The target was a Panacea domain-containing protein from Actinomycetes, possibly just one domain of the full protein. Its binding site was a broad, mostly helical surface, with acidic patches beside exposed aromatic and aliphatic side chains, and loops that offered backbone hydrogen bonds.

Target sequence: MSAMKLQKLTYFSYGYHLAWDDEPMFPEPFEAWANGPVAPALYADHRRRYILDAGDISGDPDRLAPNQRESIDIVLDKLGSYSAHQLSEASHHEAGPWQMARTRAGAQELERSTEQLRDEEIADYFAALAATGS

Starting design, a 92-residue minibinder: SRRERRRARNPYHRRLRELRAQGRPPTAAEVRQAKEDHAAAFEPMLRAQGFSPVGSAGSQAGLSRAERERELRMHREDFGPPTPEEEYEALR

The two are predicted to dock like this:
């Protein structure tokens, strides 16, 4: 799995979990980088690699709560076959939290930004998506 | 509240919470039905996000050369250049 794809799947897992269970999956923020949301804490784990093997990322899956595992498993089942490009494009949705952060920062296209995504905007966006499925 | 509305709109999580509250493990059939209901609800959410229908997506191994070149450019823009070996293998 590419590092870009990992970052996007992490963002979508975080966003759906926040909407479904009203809790952050983890406390670290996402930033509005040029090709979509990036968690800088996760970036520190993969920064020297393009393709990641299972041993390249630190972490203990046994620390996940059952509802966190469920959210991740659902997102991987539904989104895991999309390319990094498709996931990045979807993260750029004009009404979404990435675009809101880019607009707050005044970031031009392809300009890197460290502006953080806001949990309330993430939650509202993914909750609105869930409403379309009912 | 907004939180209550969000929770009420996720049939998979609502149904799973109901099953857990009954004080016994859910049966395989109950879990299967909850997953099927959620899958039916998930497809409109994917389309609203701009995804193509499920099953049309490519893995890294299924990407064309042009698509792999685009993903390498995206990687350079955010994470810096891959090594020459990584670039060669990705485009091979």
């Amino acid at each position: 799995m590419s590092a870009m794809k990992l970052q996007k799947l992490t963002y979508f897992s975080y966003g759906y979990h926040l909407a479904w269970d009203d809790e952050p999956m983890f406390p670290e923020p996402f930033e509005a980088w040029a090709n979509g949301p990036v968690a800088p804490a996760l970036y520190a784990d993969h920064r020297r690699r393009y393709i990641l093997d299972a041993g390249d990322i630190s972490g203990d899956p046994d620390r996940l709560a059952p509802n966190q595992r469920e959210s991740i498993d659902i997102v991987l089942d539904k989104l895991g076959s999309y390319s990094a490009h498709q996931l990045s494009e979807a993260s750029h949705h004009e009404a979404g939290p990435w675009q809101m952060a880019r607009t707050r920062a005044g970031a031009q296209e392809l300009e890197r930004s460290t502006e953080q995504l806001r949990d309330e905007e993430i939650a509202d966006y993914f909750a609105a998506l869930a409403a379309t499925g009912s | 509240s907004r939180r209550e509305r969000r929770r009420a709109r996720n049939p998979y999580h609502r149904r799973l919470r109901e099953l857990r509250a009954q004080g016994r493990p859910p049966t395989a059939a109950e879990v299967r039905q909850a997953k099927e209901d959620h899958a039916a609800a998930f497809e409109p959410m994917l389309r609203a996000q701009g995804f193509s229908p499920v099953g049309s997506a490519g893995s890294q191994a299924g990407l064309s050369r042009a698509e792999r070149e685009r993903e390498l450019r995206m990687h350079r823009e955010d994470f810096g250049p891959p090594t020459p070996e990584e670039e060669y293998e990705a485009l091979r």

All structures and effects on binding described here were computed, and none has been tested experimentally. Each design was made from the best one so far, the incumbent, and compared with it. Mutations were always in the binder.

The first design put glutamate in place of Arg3 and isoleucine in place of Arg20, and it ranked worse than the start. In helix 1, Arg3 had formed a salt bridge with target Asp22, while glutamate found no lasting partner. Binder Arg2 also lost its salt bridges. Position 20 in helix 2 made no steady contact either way, so the charge reversal near an acidic patch seemed the likelier cause.

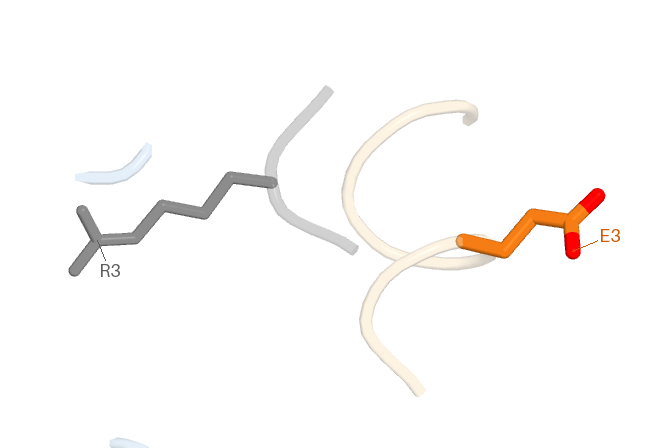
Glutamate in place of Arg3, with the old side chain gray and the new one orange; target residues, blue in close-ups, are too distant to appear here. In every panel, a dashed line is a polar contact in that particular model; the text follows the consensus of the predictions, so the two can differ.

Methionine in place of Phe42 ranked better and became the incumbent. This helix 3 position still touched target Tyr16, Trp20 and Lys78, though no longer Ile74, and binder Asn10 gained a hydrogen bond to target Asp21. A flexible hydrophobic chain may have fitted beside the target's rings more easily than another rigid ring did.

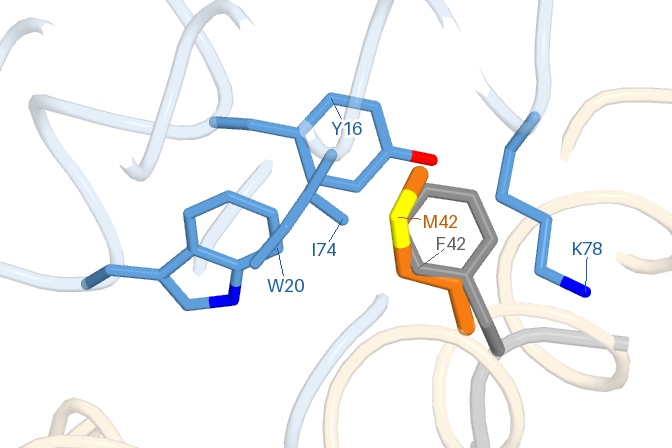
Methionine in place of Phe42, with target Tyr16, Trp20, Ile74 and Lys78.

With phenylalanine in place of Leu72 and glutamate in place of Ala90, the design ranked far worse. Both original residues, in helices 4 and 5, had rested against target Tyr50. Phenylalanine kept that contact and glutamate lost it. A carboxylate may have suited this spot poorly, although the bulkier ring could also have contributed.

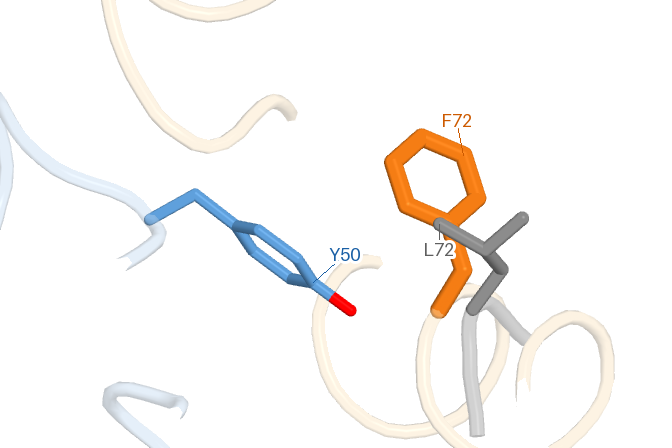
Phenylalanine in place of Leu72, with target Tyr50.

Glutamine in place of Arg6, together with lysine in place of Glu86, ranked worse. Helix 1 lost the salt bridge from Arg6 to target Asp22. In helix 5, Glu86 had lain against target Tyr50 and hydrogen-bonded to its backbone, whereas lysine only grazed target Arg47 and Arg48. Each mutation plausibly worsened the local charge match.

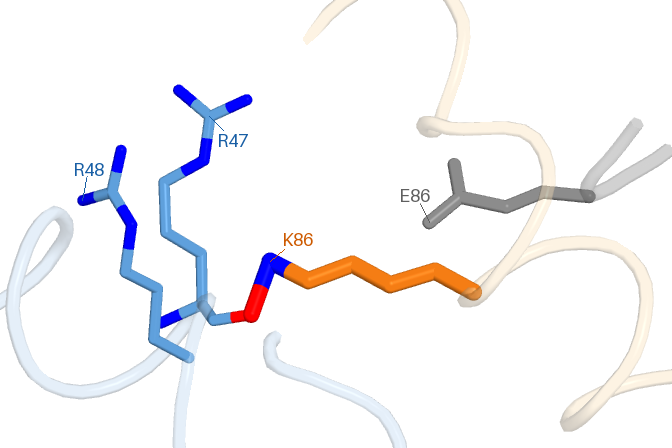
Lysine in place of Glu86, with target Arg47 and Arg48.

The next design carried glutamine in place of Ser56 and alanine in place of Asp78, and ranked worse. Loop position 56 had no stable contact before or after. Asp78 in helix 4 had nestled against target Met4, Trp33 and Asn35, hydrogen-bonding to the backbone of Ala34 and Asn35. Alanine retained only the Trp33 contact, suggesting that a polar anchor had been lost.

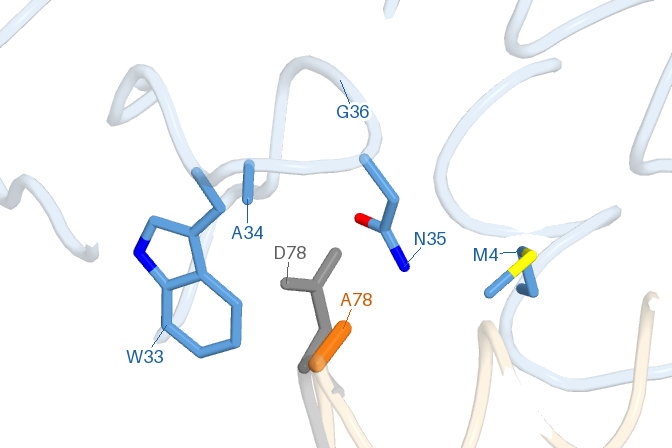
Alanine in place of Asp78, with target Met4, Trp33, Ala34 and Asn35.

Putting lysine in place of Asn10 and valine in place of Lys35 gave a design that ranked worse. Loop position 10 lost its contact with target Trp20 and its hydrogen bond to Asp21. Lys35 in helix 3 had formed a salt bridge with target Glu70, while valine, in a shifted pose, met target Leu6, Ile72 and Leu76. The new hydrophobic contacts apparently did not repay the losses.

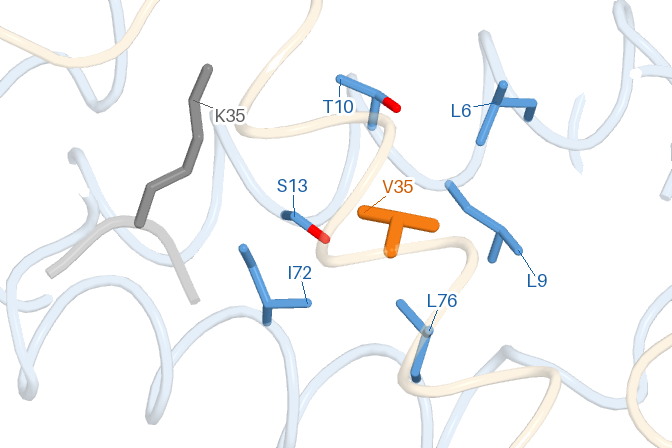
Valine in place of Lys35, with target residues including Leu6, Ile72 and Leu76.

Alanine in place of Arg17 and leucine in place of Arg70 ranked better, so both joined Met42 in the incumbent. Position 17 in helix 2 had no steady partner in either form. In helix 4, leucine stayed against target His85 without arginine's hydrogen bond. The pose shifted, giving binder Arg6 a salt bridge to target Glu120 and contacts with Ala123 and Asp124. This reseating may explain the gain, but neither mutation could be credited alone.

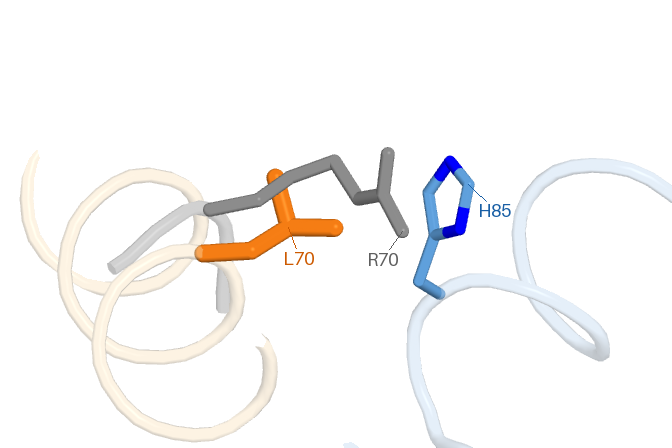
Leucine in place of Arg70, with target His85.

A design with glutamine in place of Lys35 and phenylalanine in place of Leu72 ranked far worse. In the incumbent, Lys35 lay along target Trp20 and Ile74 and formed salt bridges with both Asp21 and Glu70. Neutral glutamine only skimmed target Glu70 and Ile74, and the binder moved. Position 72 now had no consistent contact with either side chain, which pointed toward the missing charge.

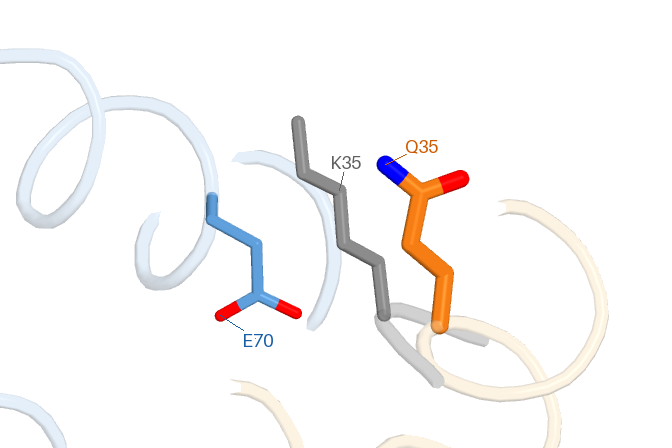
Glutamine in place of Lys35, with target Glu70.

On its own, glutamine in place of Pro53 ranked worse. The loop proline had sat against target Ser81 and Tyr82, but glutamine held no contact, and its binder neighbors Phe51, Ser52 and Val54 each lost an interaction. Proline restricts the backbone, so it probably helped shape the loop as well as supplying contact surface.

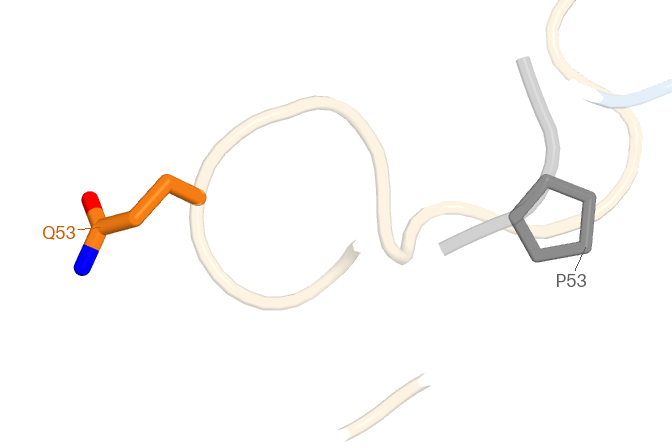
Glutamine in place of Pro53, with no target residue near enough to draw.

Glycine in place of Glu36 came with valine in place of Ala57, and the pair ranked better and was carried forward. In helix 3, glycine gave up most of the contact with target Ile74. Loop residue Ala57 had touched only target Gly80, whereas valine also reached Met1 and Leu76, and its backbone hydrogen-bonded to target Lys5 and Gly80. Binder Arg32 gained a salt bridge to target Glu70. Better hydrophobic filling was a plausible reason, though removing the glutamate may also have helped.

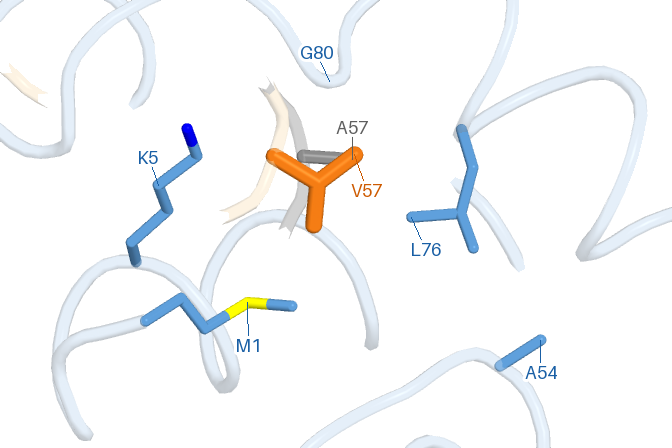
Valine in place of Ala57, with target Met1, Lys5, Leu76 and Gly80.

The combination of glutamine in place of Arg32 and asparagine in place of Gly55 ranked far worse. Position 32 in helix 3 lost its salt bridge to target Glu70 and its contact with Ile74. Loop position 55 traded a backbone hydrogen bond with target Ser81 for one with Gln86, and the pose changed. Either the lost charge or the loss of glycine's backbone freedom could have been responsible.

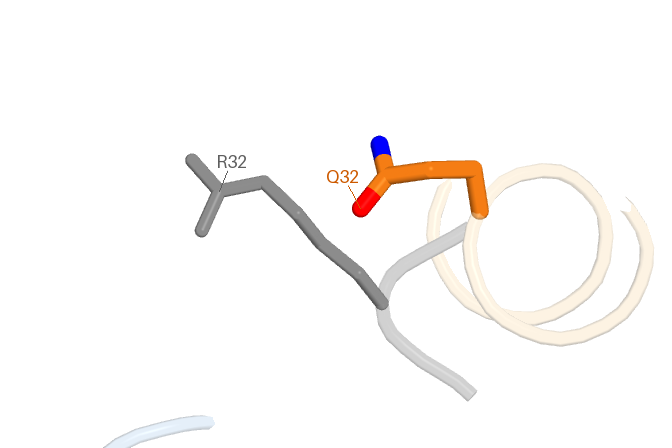
Glutamine in place of Arg32, with no target residue within drawing range.

Arginine in place of His38 plus aspartate in place of Met42, both in helix 3, ranked far worse. Arginine lost histidine's contact with target Tyr16 and hydrogen bond to Trp20, though it still bonded to the target backbone. Met42 had by now settled among target Phe12, Leu79 and Leu129, and aspartate exchanged all of these for a hydrogen bond to Tyr16. A charge at such a hydrophobic position was probably costly, but its effect was not isolated.

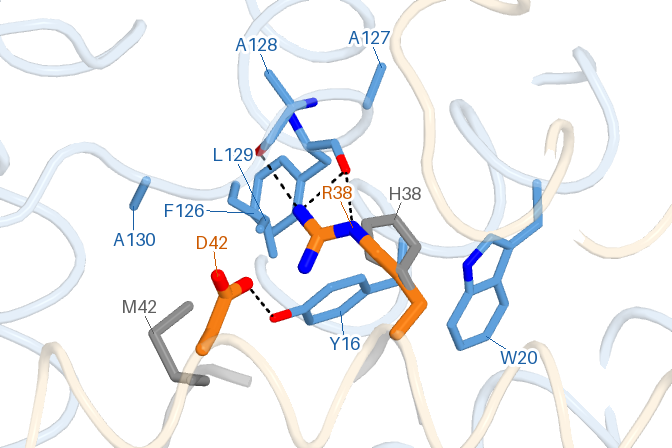
Arginine in place of His38 and aspartate in place of Met42, with target Tyr16, Trp20 and Phe126 through Ala130.

With tryptophan in place of Lys35 and leucine in place of Pro53, the design ranked far worse. Tryptophan lay against target Glu70, Asp73 and Ile74 but could not replace lysine's salt bridges. Leucine kept only a faint contact with target Tyr82, and the pose shifted. Both changes fitted the earlier hints that charge mattered at position 35 and loop shape at 53.

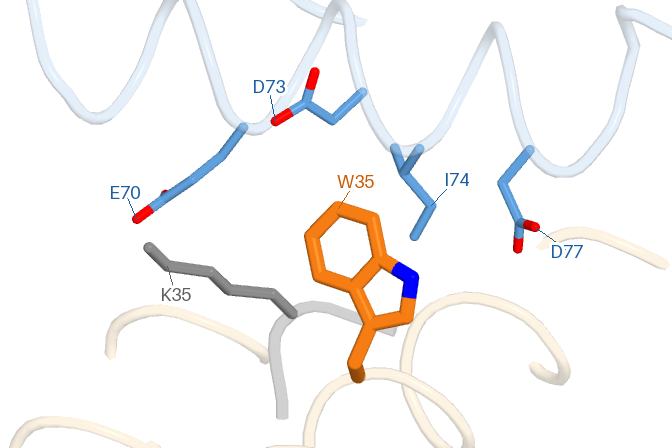
Tryptophan in place of Lys35, with target Glu70, Asp73, Ile74 and Asp77.

Another design paired tryptophan in place of His38 with glutamine in place of Val57, and it ranked far worse. Tryptophan still touched target Tyr16 and Trp20 but lacked histidine's hydrogen bonds to target Trp20 and the backbone of Phe126 and Leu129. Glutamine bonded to the backbone of target Leu76 while losing Met1, Lys5 and Gly80. At both positions, a larger side chain seemed a poor substitute for a specific fit.

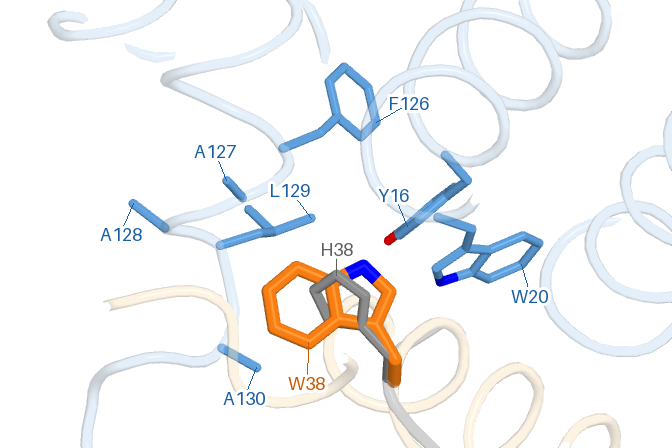
Tryptophan in place of His38, with target Tyr16, Trp20 and Phe126 through Ala130.

In helix 4, isoleucine in place of Leu70 and alanine in place of Glu77 ranked worse. Isoleucine preserved the contact with target His85, but alanine could not make glutamate's hydrogen bond to target Asn35. That loss was one likely cause, and isoleucine's weaker preference for helices may have added to it.

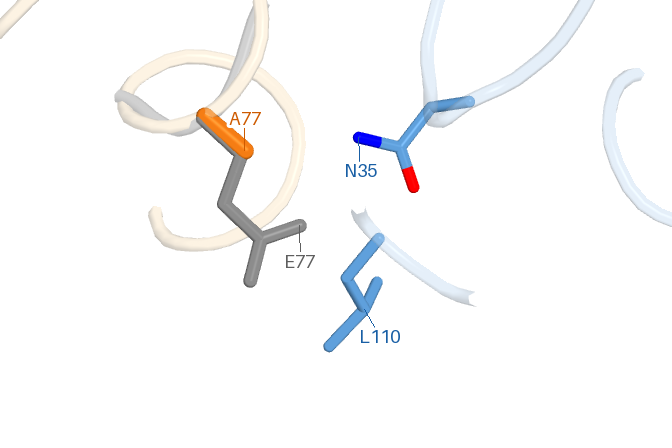
Alanine in place of Glu77, with target Asn35 and Leu110.

Serine in place of Arg2, combined with tryptophan in place of Phe51, ranked far worse. Serine gave up the salt bridges that position 2 had made with target Glu120 and Asp124. In the loop, tryptophan stayed against target Gln86 and Glu89 but left His85, and binder Glu71 lost hydrogen bonds to target Ser83 and His85. The penalty may have come from either patch or both.

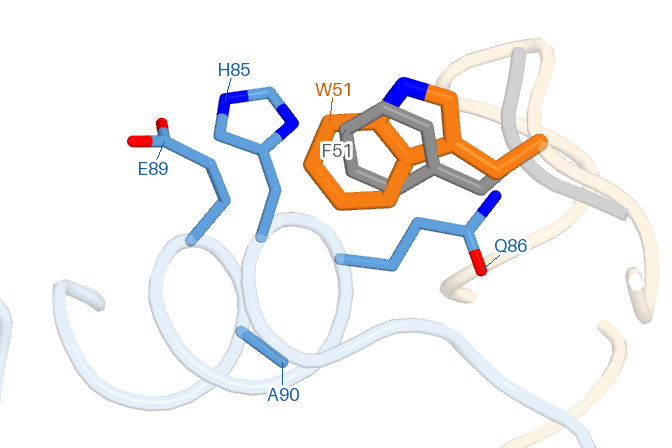
Tryptophan in place of Phe51, with target His85, Gln86, Glu89 and Ala90.

Leucine in place of Met42 ranked about the same, so the incumbent kept methionine. Leucine touched the same target residues, Phe12, Leu79 and Leu129, suggesting that this spot needed a medium-sized hydrophobic group more than it needed sulfur.

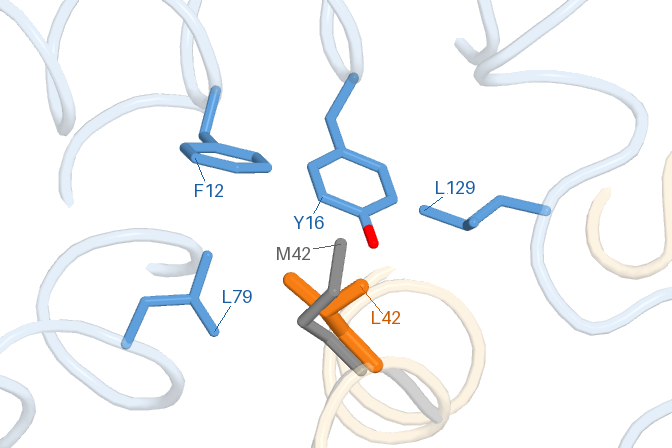
Leucine in place of Met42, with target Phe12, Tyr16, Leu79 and Leu129.

Tyrosine in place of Phe51 ranked worse. The ring still met target His85, Gln86 and Glu89, and the only loss was elsewhere, between binder Glu85 and target Tyr50. The contacts did not clearly explain the cost of the added hydroxyl.

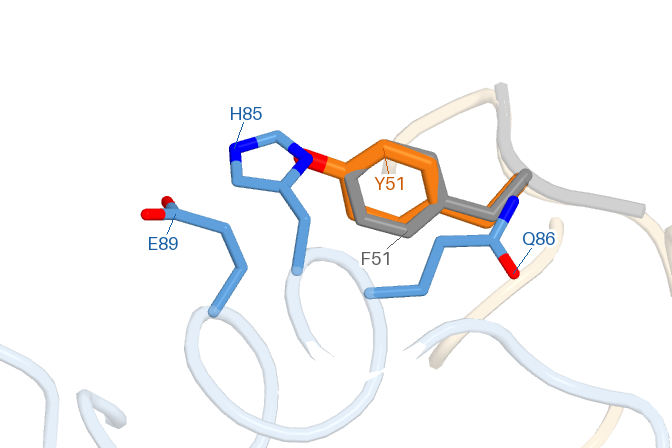
Tyrosine in place of Phe51, with target His85, Gln86 and Glu89.

The best design overall carried alanine in place of Arg17, glycine in place of Glu36, methionine in place of Phe42, valine in place of Ala57 and leucine in place of Arg70. It ranked far better than the start, and its interface was predicted with confidence.

Final sequence: SRRERRRARNPYHRRLAELRAQGRPPTAAEVRQAKGDHAAAMEPMLRAQGFSPVGSVGSQAGLSRAERELELRMHREDFGPPTPEEEYEALR

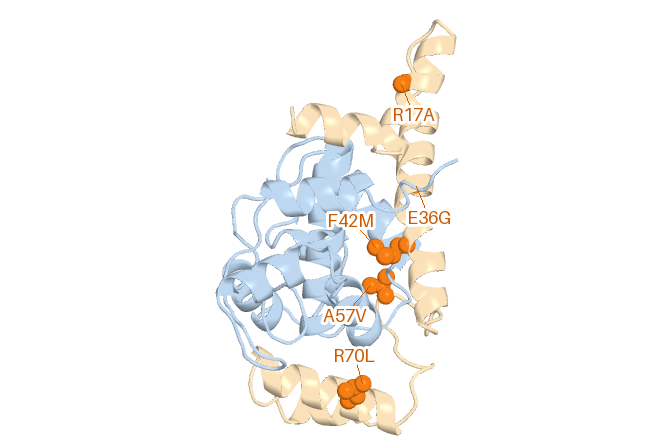
The whole final complex, with the target pale blue, the binder pale orange and side chains that differ from the start as orange spheres.

The predictions favored positive binder residues facing the target's acidic patches: Arg2 and Arg6 against target Glu120 and Asp124, Arg32 against target Glu70, and Lys35 against target Asp21 and Glu70. They also favored methionine or leucine at binder position 42, and a loop with phenylalanine at 51 and proline at 53, three preferences that rested on single mutations.

Paired mutations gave less direct support for glycine at binder position 55, a compact hydrophobic residue such as valine at 57, and leucine at 70. The same held for hydrogen-bonding side chains at binder His38, Glu77 and Asp78. Binder Glu71, Met74 and Phe79 also carried much of the helix 4 interface, but were never varied. The models argued against removing salt bridges or polar anchors, putting charge or polarity into the hydrophobic spots at binder positions 42 and 57, and enlarging the rings at 38 and 51.